# Fitting a nanobody to an NTF2 family protein

How do you cover a patch of aromatic and aliphatic side chains while also satisfying the acidic residues and exposed backbone around it? That is the problem at this site on a nuclear transport factor 2 (NTF2) family protein from Actinomycetes. Nothing here comes from experiment: the structures and binding effects are all computed predictions.

Target sequence: MKPTNDDTIDIARVLALWGHIMDDHELGRLGEVLTEDAVWDGSAFGFDPVVGLDAITSVLSADGHARAHHTTNIVVSEGPDDEVRVRSKGLGIVDGGTVISVVYADEVRRTEDGWRISRRAIHLT

Starting nanobody (VHH): EVQLLESGGGEVQPGGSLRLSCAASGFTFSKSAMSWYRQAPGKQREWVSFIFPRGVTLYAESVKGRFTISRDNAKNTLYLQMSSLRAEDTAVYYCAKPLEGLGGLPRPGAVDVWGQGTLVTVKP

Numbering is sequential along each chain and follows no antibody scheme. Each variant makes one replacement in the best design so far.

## CDR3 and CDR2 along the target's helix and strands

Our model estimates that G103V greatly diminishes binding. The binder's G103, in CDR3, hydrogen-bonds through its backbone to target W40, whereas the valine variant cannot be placed reliably on the target. The loop may need glycine's small size or its unusual backbone angles, and the glycine stays.

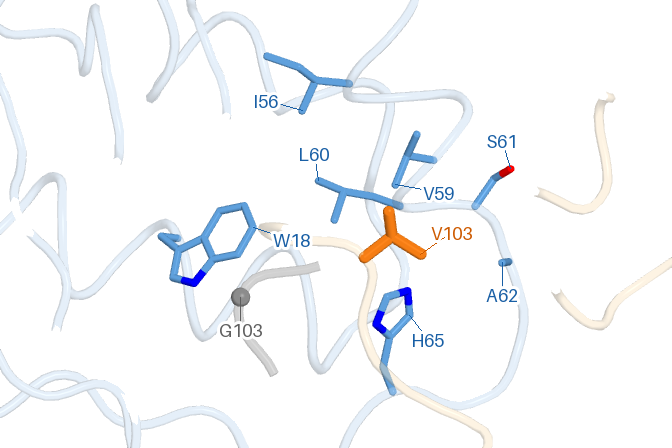
G103V is laid onto the earlier design's pose near target W18, V59, L60 and H65, with the old residue gray, the new one orange and target residues blue. The close-ups each come from a single predicted structure, whose polar contacts are dashed; the text goes by what most predictions agree on, which may be fewer bonds.

With R54G, the binder is predicted to grip the target better, and this becomes the best design so far. The CDR2 arginine lies against target S58 and hydrogen-bonds to it, while glycine bonds to the same serine through its backbone. Plausibly this keeps a polar link without the cost of pinning down a long, flexible side chain.

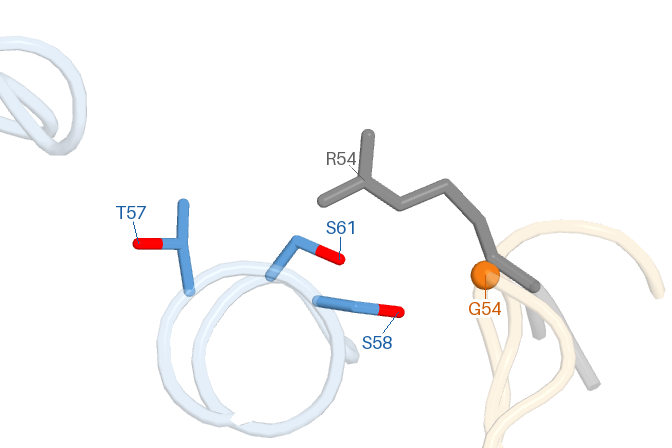
R54G is shown beside target T57, S58 and S61.

The expected effect of F52V is that binding gets much weaker. The binder's F52, in CDR2, rests on target V59, and with valine no dependable complex emerges. Valine is hydrophobic too, but probably cannot supply the ring's reach and broad face.

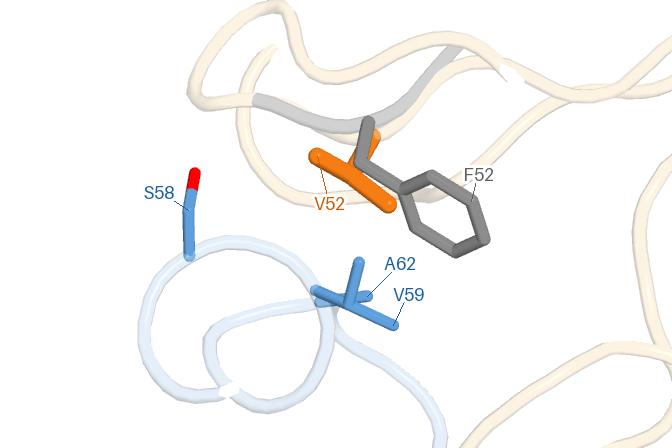
F52V is shown with target S58, V59 and A62.

Our model estimates that L105N sharply diminishes binding. The CDR3 leucine sits among target W40, F47 and I122, while asparagine keeps I122 and otherwise meets target F45. Binder P106 picks up target F47, but binder G103 loses its hydrogen bond to W40. An amide seems a poor match for these greasy neighbors.

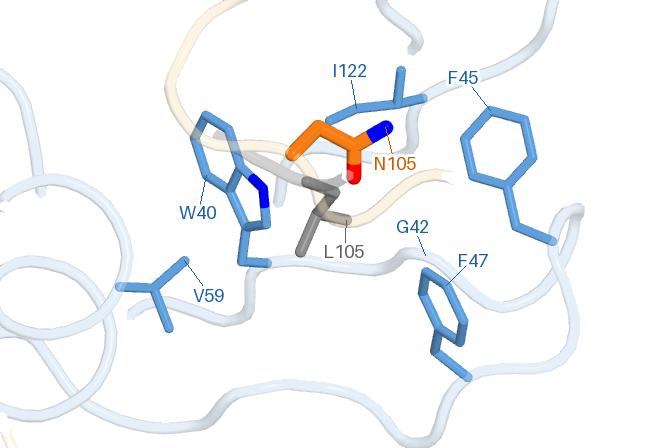
L105N appears among target W40, F45, F47 and I122.

With L105D, the binder is predicted to grip worse, so leucine stays. Aspartate gives up leucine's contacts and only grazes target F45, I100 and V102, while binder P106 takes over from P108 against target F47. Both polar replacements suggest a need for nonpolar bulk, although the contacts don't explain why the charged one costs less.

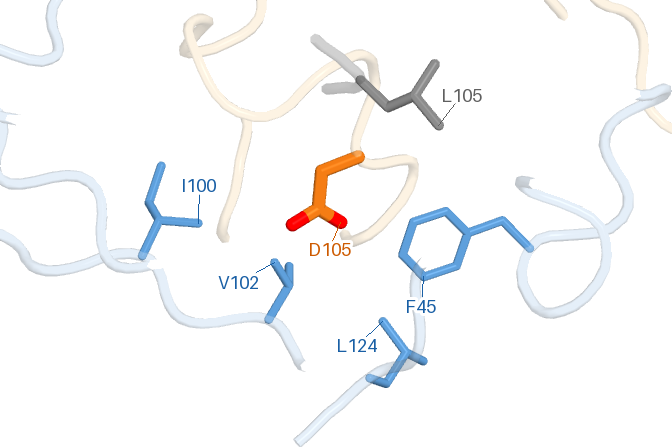
L105D is shown near target F45, I100, V102 and L124, with the old binder laid onto the new pose.

## CDR2 and the target's loop around F47

The expected effect of V56W is much weaker binding. The binder's V56 fits against A55 and V59 on the target's helix, and the tryptophan variant has no trustworthy placement. The large indole may simply not fit where a compact side chain does.

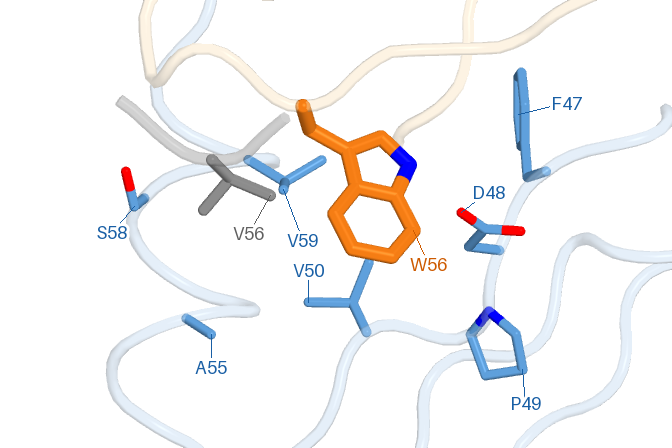
V56W is shown with target F47, V50, A55 and V59.

Our model estimates that L58Q greatly boosts binding, and it is carried forward. The binder's leucine contacts only target F47. Glutamine keeps that contact, reaches target D48 and hydrogen-bonds to its backbone, while binder framework residue W47 gains contact with target G46. The likely advantage is that glutamine does two jobs: its methylenes can lie against a ring while its amide pairs with exposed backbone.

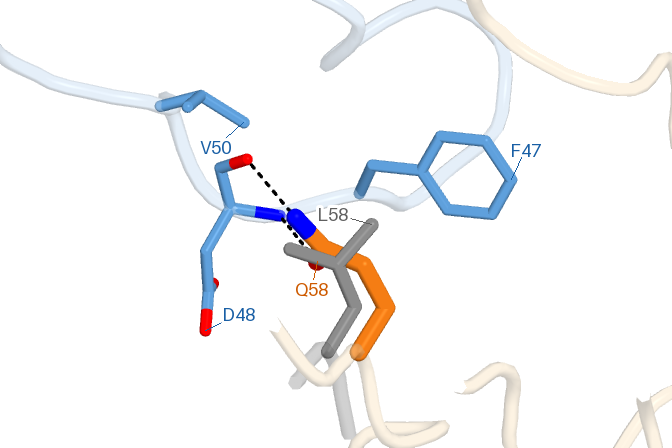
L58Q appears beside target F47, D48 and V50.

## Side chains across CDR3 and CDR2

With G109D, the predicted grip is about the same, and the replacement is not kept. Neither residue at this CDR3 position makes lasting contact with the target, which may explain the tolerance. Binder R107 loses its contact with target L124, at no evident cost.

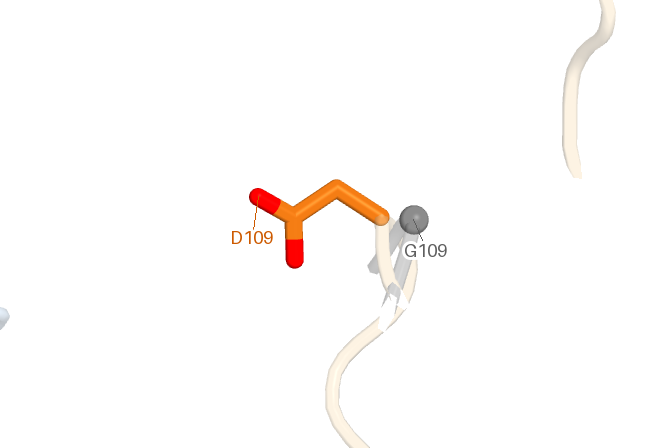
G109D is shown with no target residue close enough to draw.

The expected effect of G54Y is that binding gets weaker. Glycine's backbone hydrogen bond to target S58 gives way to a tyrosine that only brushes target S58 and S61. A backbone bond gained between binder G101 and target A66 does not compensate. Since arginine also trails glycine, a large side chain seems to offer little here.

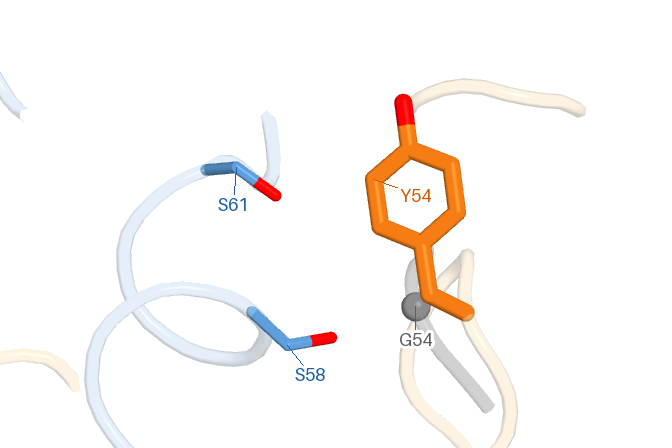
G54Y is shown next to target S58 and S61.

Our model estimates that L102T diminishes binding. This CDR3 leucine lies across the target's strands, touching H69, G90, L91, G92, I100, S101 and V102, and threonine keeps only V102. Glycines in a strand leave room above the sheet, which leucine presumably fills better than the shorter, more polar threonine.

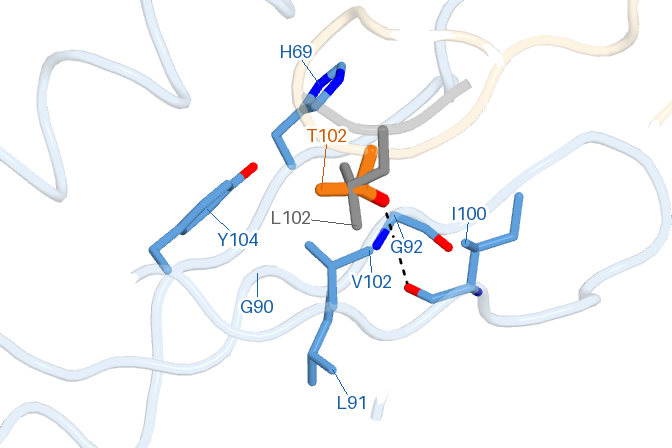
L102T appears with target H69, G90, L91, G92, I100 and V102.

With F52I, the binder is predicted to grip far worse. Phenylalanine covers target V59, but the isoleucine variant settles into no reliable arrangement. Both beta-branched replacements fare badly here, suggesting that shape matters as well as hydrophobicity.

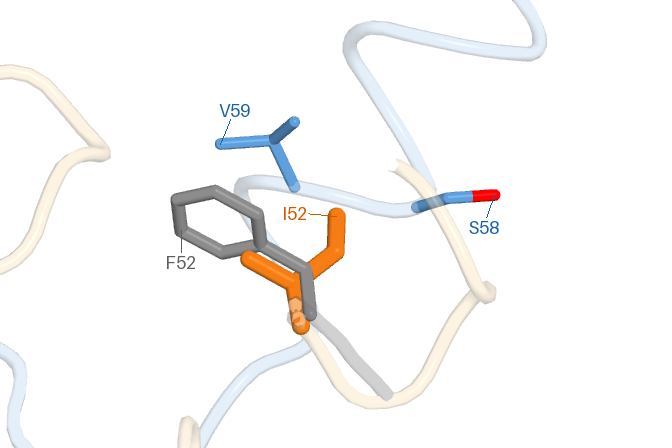
F52I is shown beside target S58 and V59.

The expected effect of R107S is much weaker binding. The CDR3 arginine leans on target L124, whereas serine only skims target F45, and binder E100 loses contact with target V94. Arginine's long chain may be supplying packing surface or supporting the loop. The L124 contact alone is an unlikely explanation, since G109D loses it with little consequence.

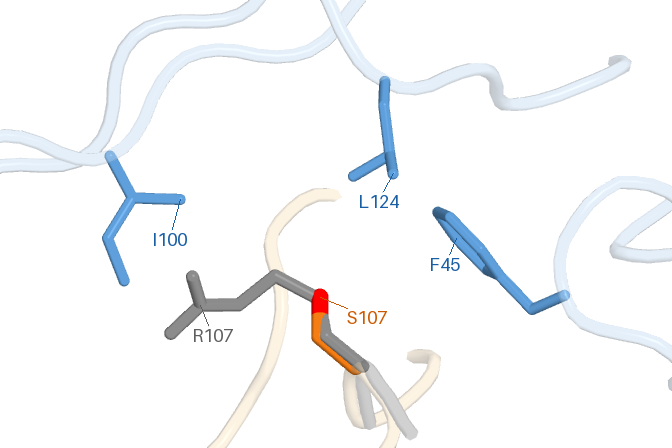
R107S is shown with target F45, I100 and L124.

Our model estimates that P53Q severely diminishes binding. The CDR2 proline sits against target A62, and the glutamine variant yields no convincing complex. Proline restricts the backbone, so it may hold the loop in shape as well as making its own contact.

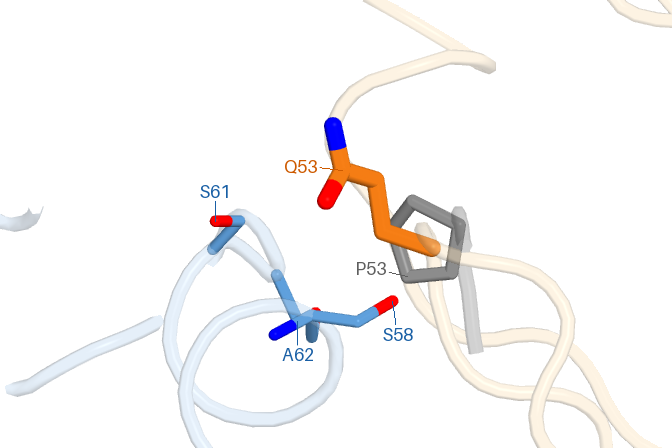
P53Q appears near target S58, S61 and A62.

## The target's surface from V59 to H65

With E100L, the binder is predicted to grip better, making this the best design so far. The CDR3 glutamate contacts target G64 and V94, while leucine lies along target A62, G64 and H65. Elsewhere, binder V56 gains target V50 and binder L105 loses target I122. Leucine may cover this loop better, and it removes a negative charge that sits near target D95 in the starting design. This variant cannot separate the two effects.

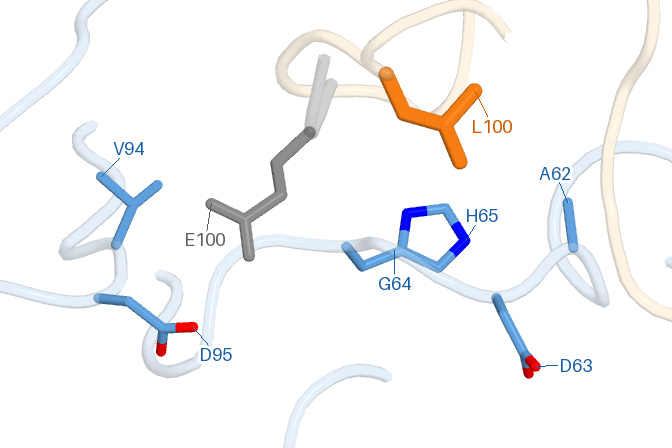
E100L is shown with target A62, G64, H65, V94 and D95.

The expected effect of F52H is that binding gets far weaker. Histidine touches target V59 just as phenylalanine does, but backbone hydrogen bonds disappear between binder P53 and target S58, and between binder G103 and target Y104. Binder L102 trades target S101 for H69, and binder L105 gains target F45 and I122. Together with valine and isoleucine, this suggests that the position needs a ring that is both broad and nonpolar.

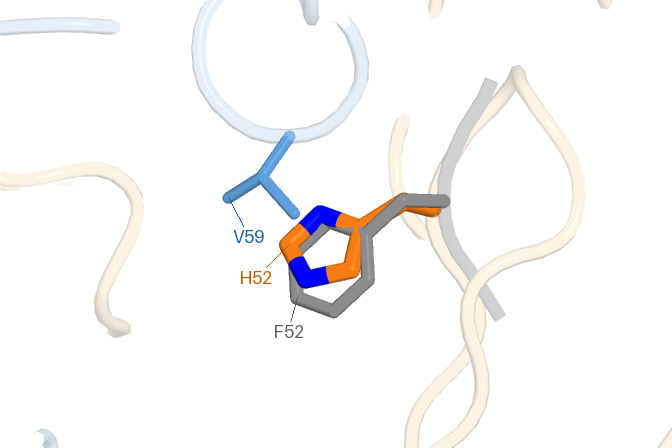
F52H is shown against target V59.

Our model estimates that T28Y leaves binding essentially unchanged, so threonine stays. Both residues at this CDR1 position make only glancing contact with target D63, and the added ring apparently finds nothing more to cover.

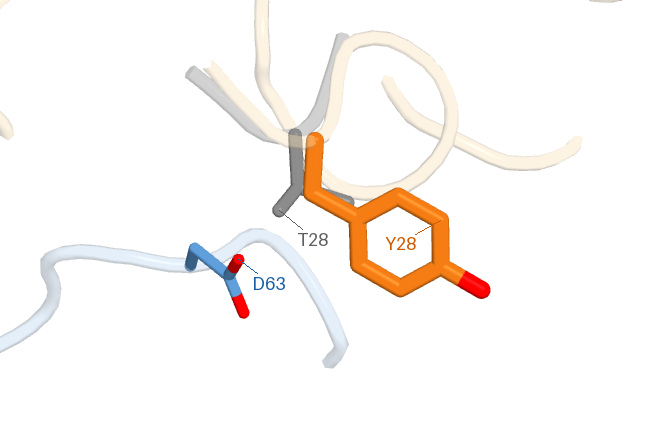
T28Y appears near target D63.

## The aromatic contact at target F47

With F50Y, the binder is predicted to grip about the same, and phenylalanine is retained. Either CDR2 ring rests on target F47, so the hydroxyl seems tolerated without being useful. Binder R107 gains a hydrogen bond to the backbone of target S101, while binder V56 loses target V50.

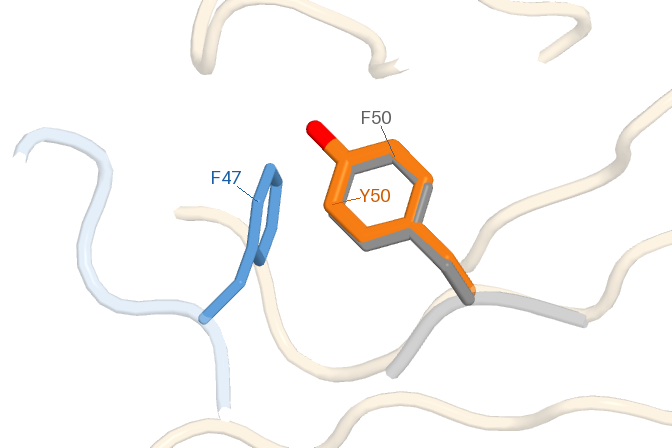
F50Y is shown beside target F47.

## The whole interface

The best design overall carries R54G, L58Q and E100L. It is predicted to bind far better than the start, and its interface is modelled with confidence.

Final sequence: EVQLLESGGGEVQPGGSLRLSCAASGFTFSKSAMSWYRQAPGKQREWVSFIFPGGVTQYAESVKGRFTISRDNAKNTLYLQMSSLRAEDTAVYYCAKPLLGLGGLPRPGAVDVWGQGTLVTVKP

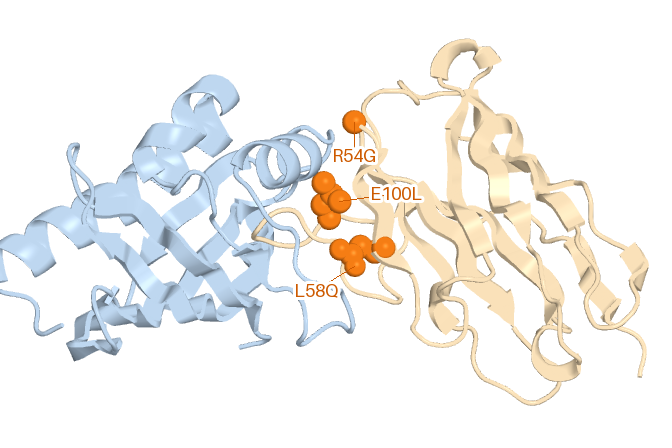
The whole final complex shows the target in pale blue and the binder in pale orange, with side chains that differ from the start as orange spheres.

In the binder's CDR3, the predictions favor leucine at 102 over the target's strands, at 105 against target W40 and F47, and at 100 along the loop around target G64. They also favor glycine at 103, whose backbone bonds to target W40 and Y104, and the long arginine at 107.

In CDR2, they favor phenylalanine at 52 on target V59, proline at 53, glycine at 54 and a compact valine at 56. Beside target F47, binder position 50 accepts phenylalanine or tyrosine, and position 58 does better with a glutamine that can also bond to the backbone of target D48.

On the binder, the predictions argue against short polar residues at 102, 105 and 107, added bulk at 54, 56 and 103, giving up the proline at 53, and beta-branched residues or histidine at 52. The replacements tried at 28 and 109, which have little or no contact with the target, bring no predicted benefit.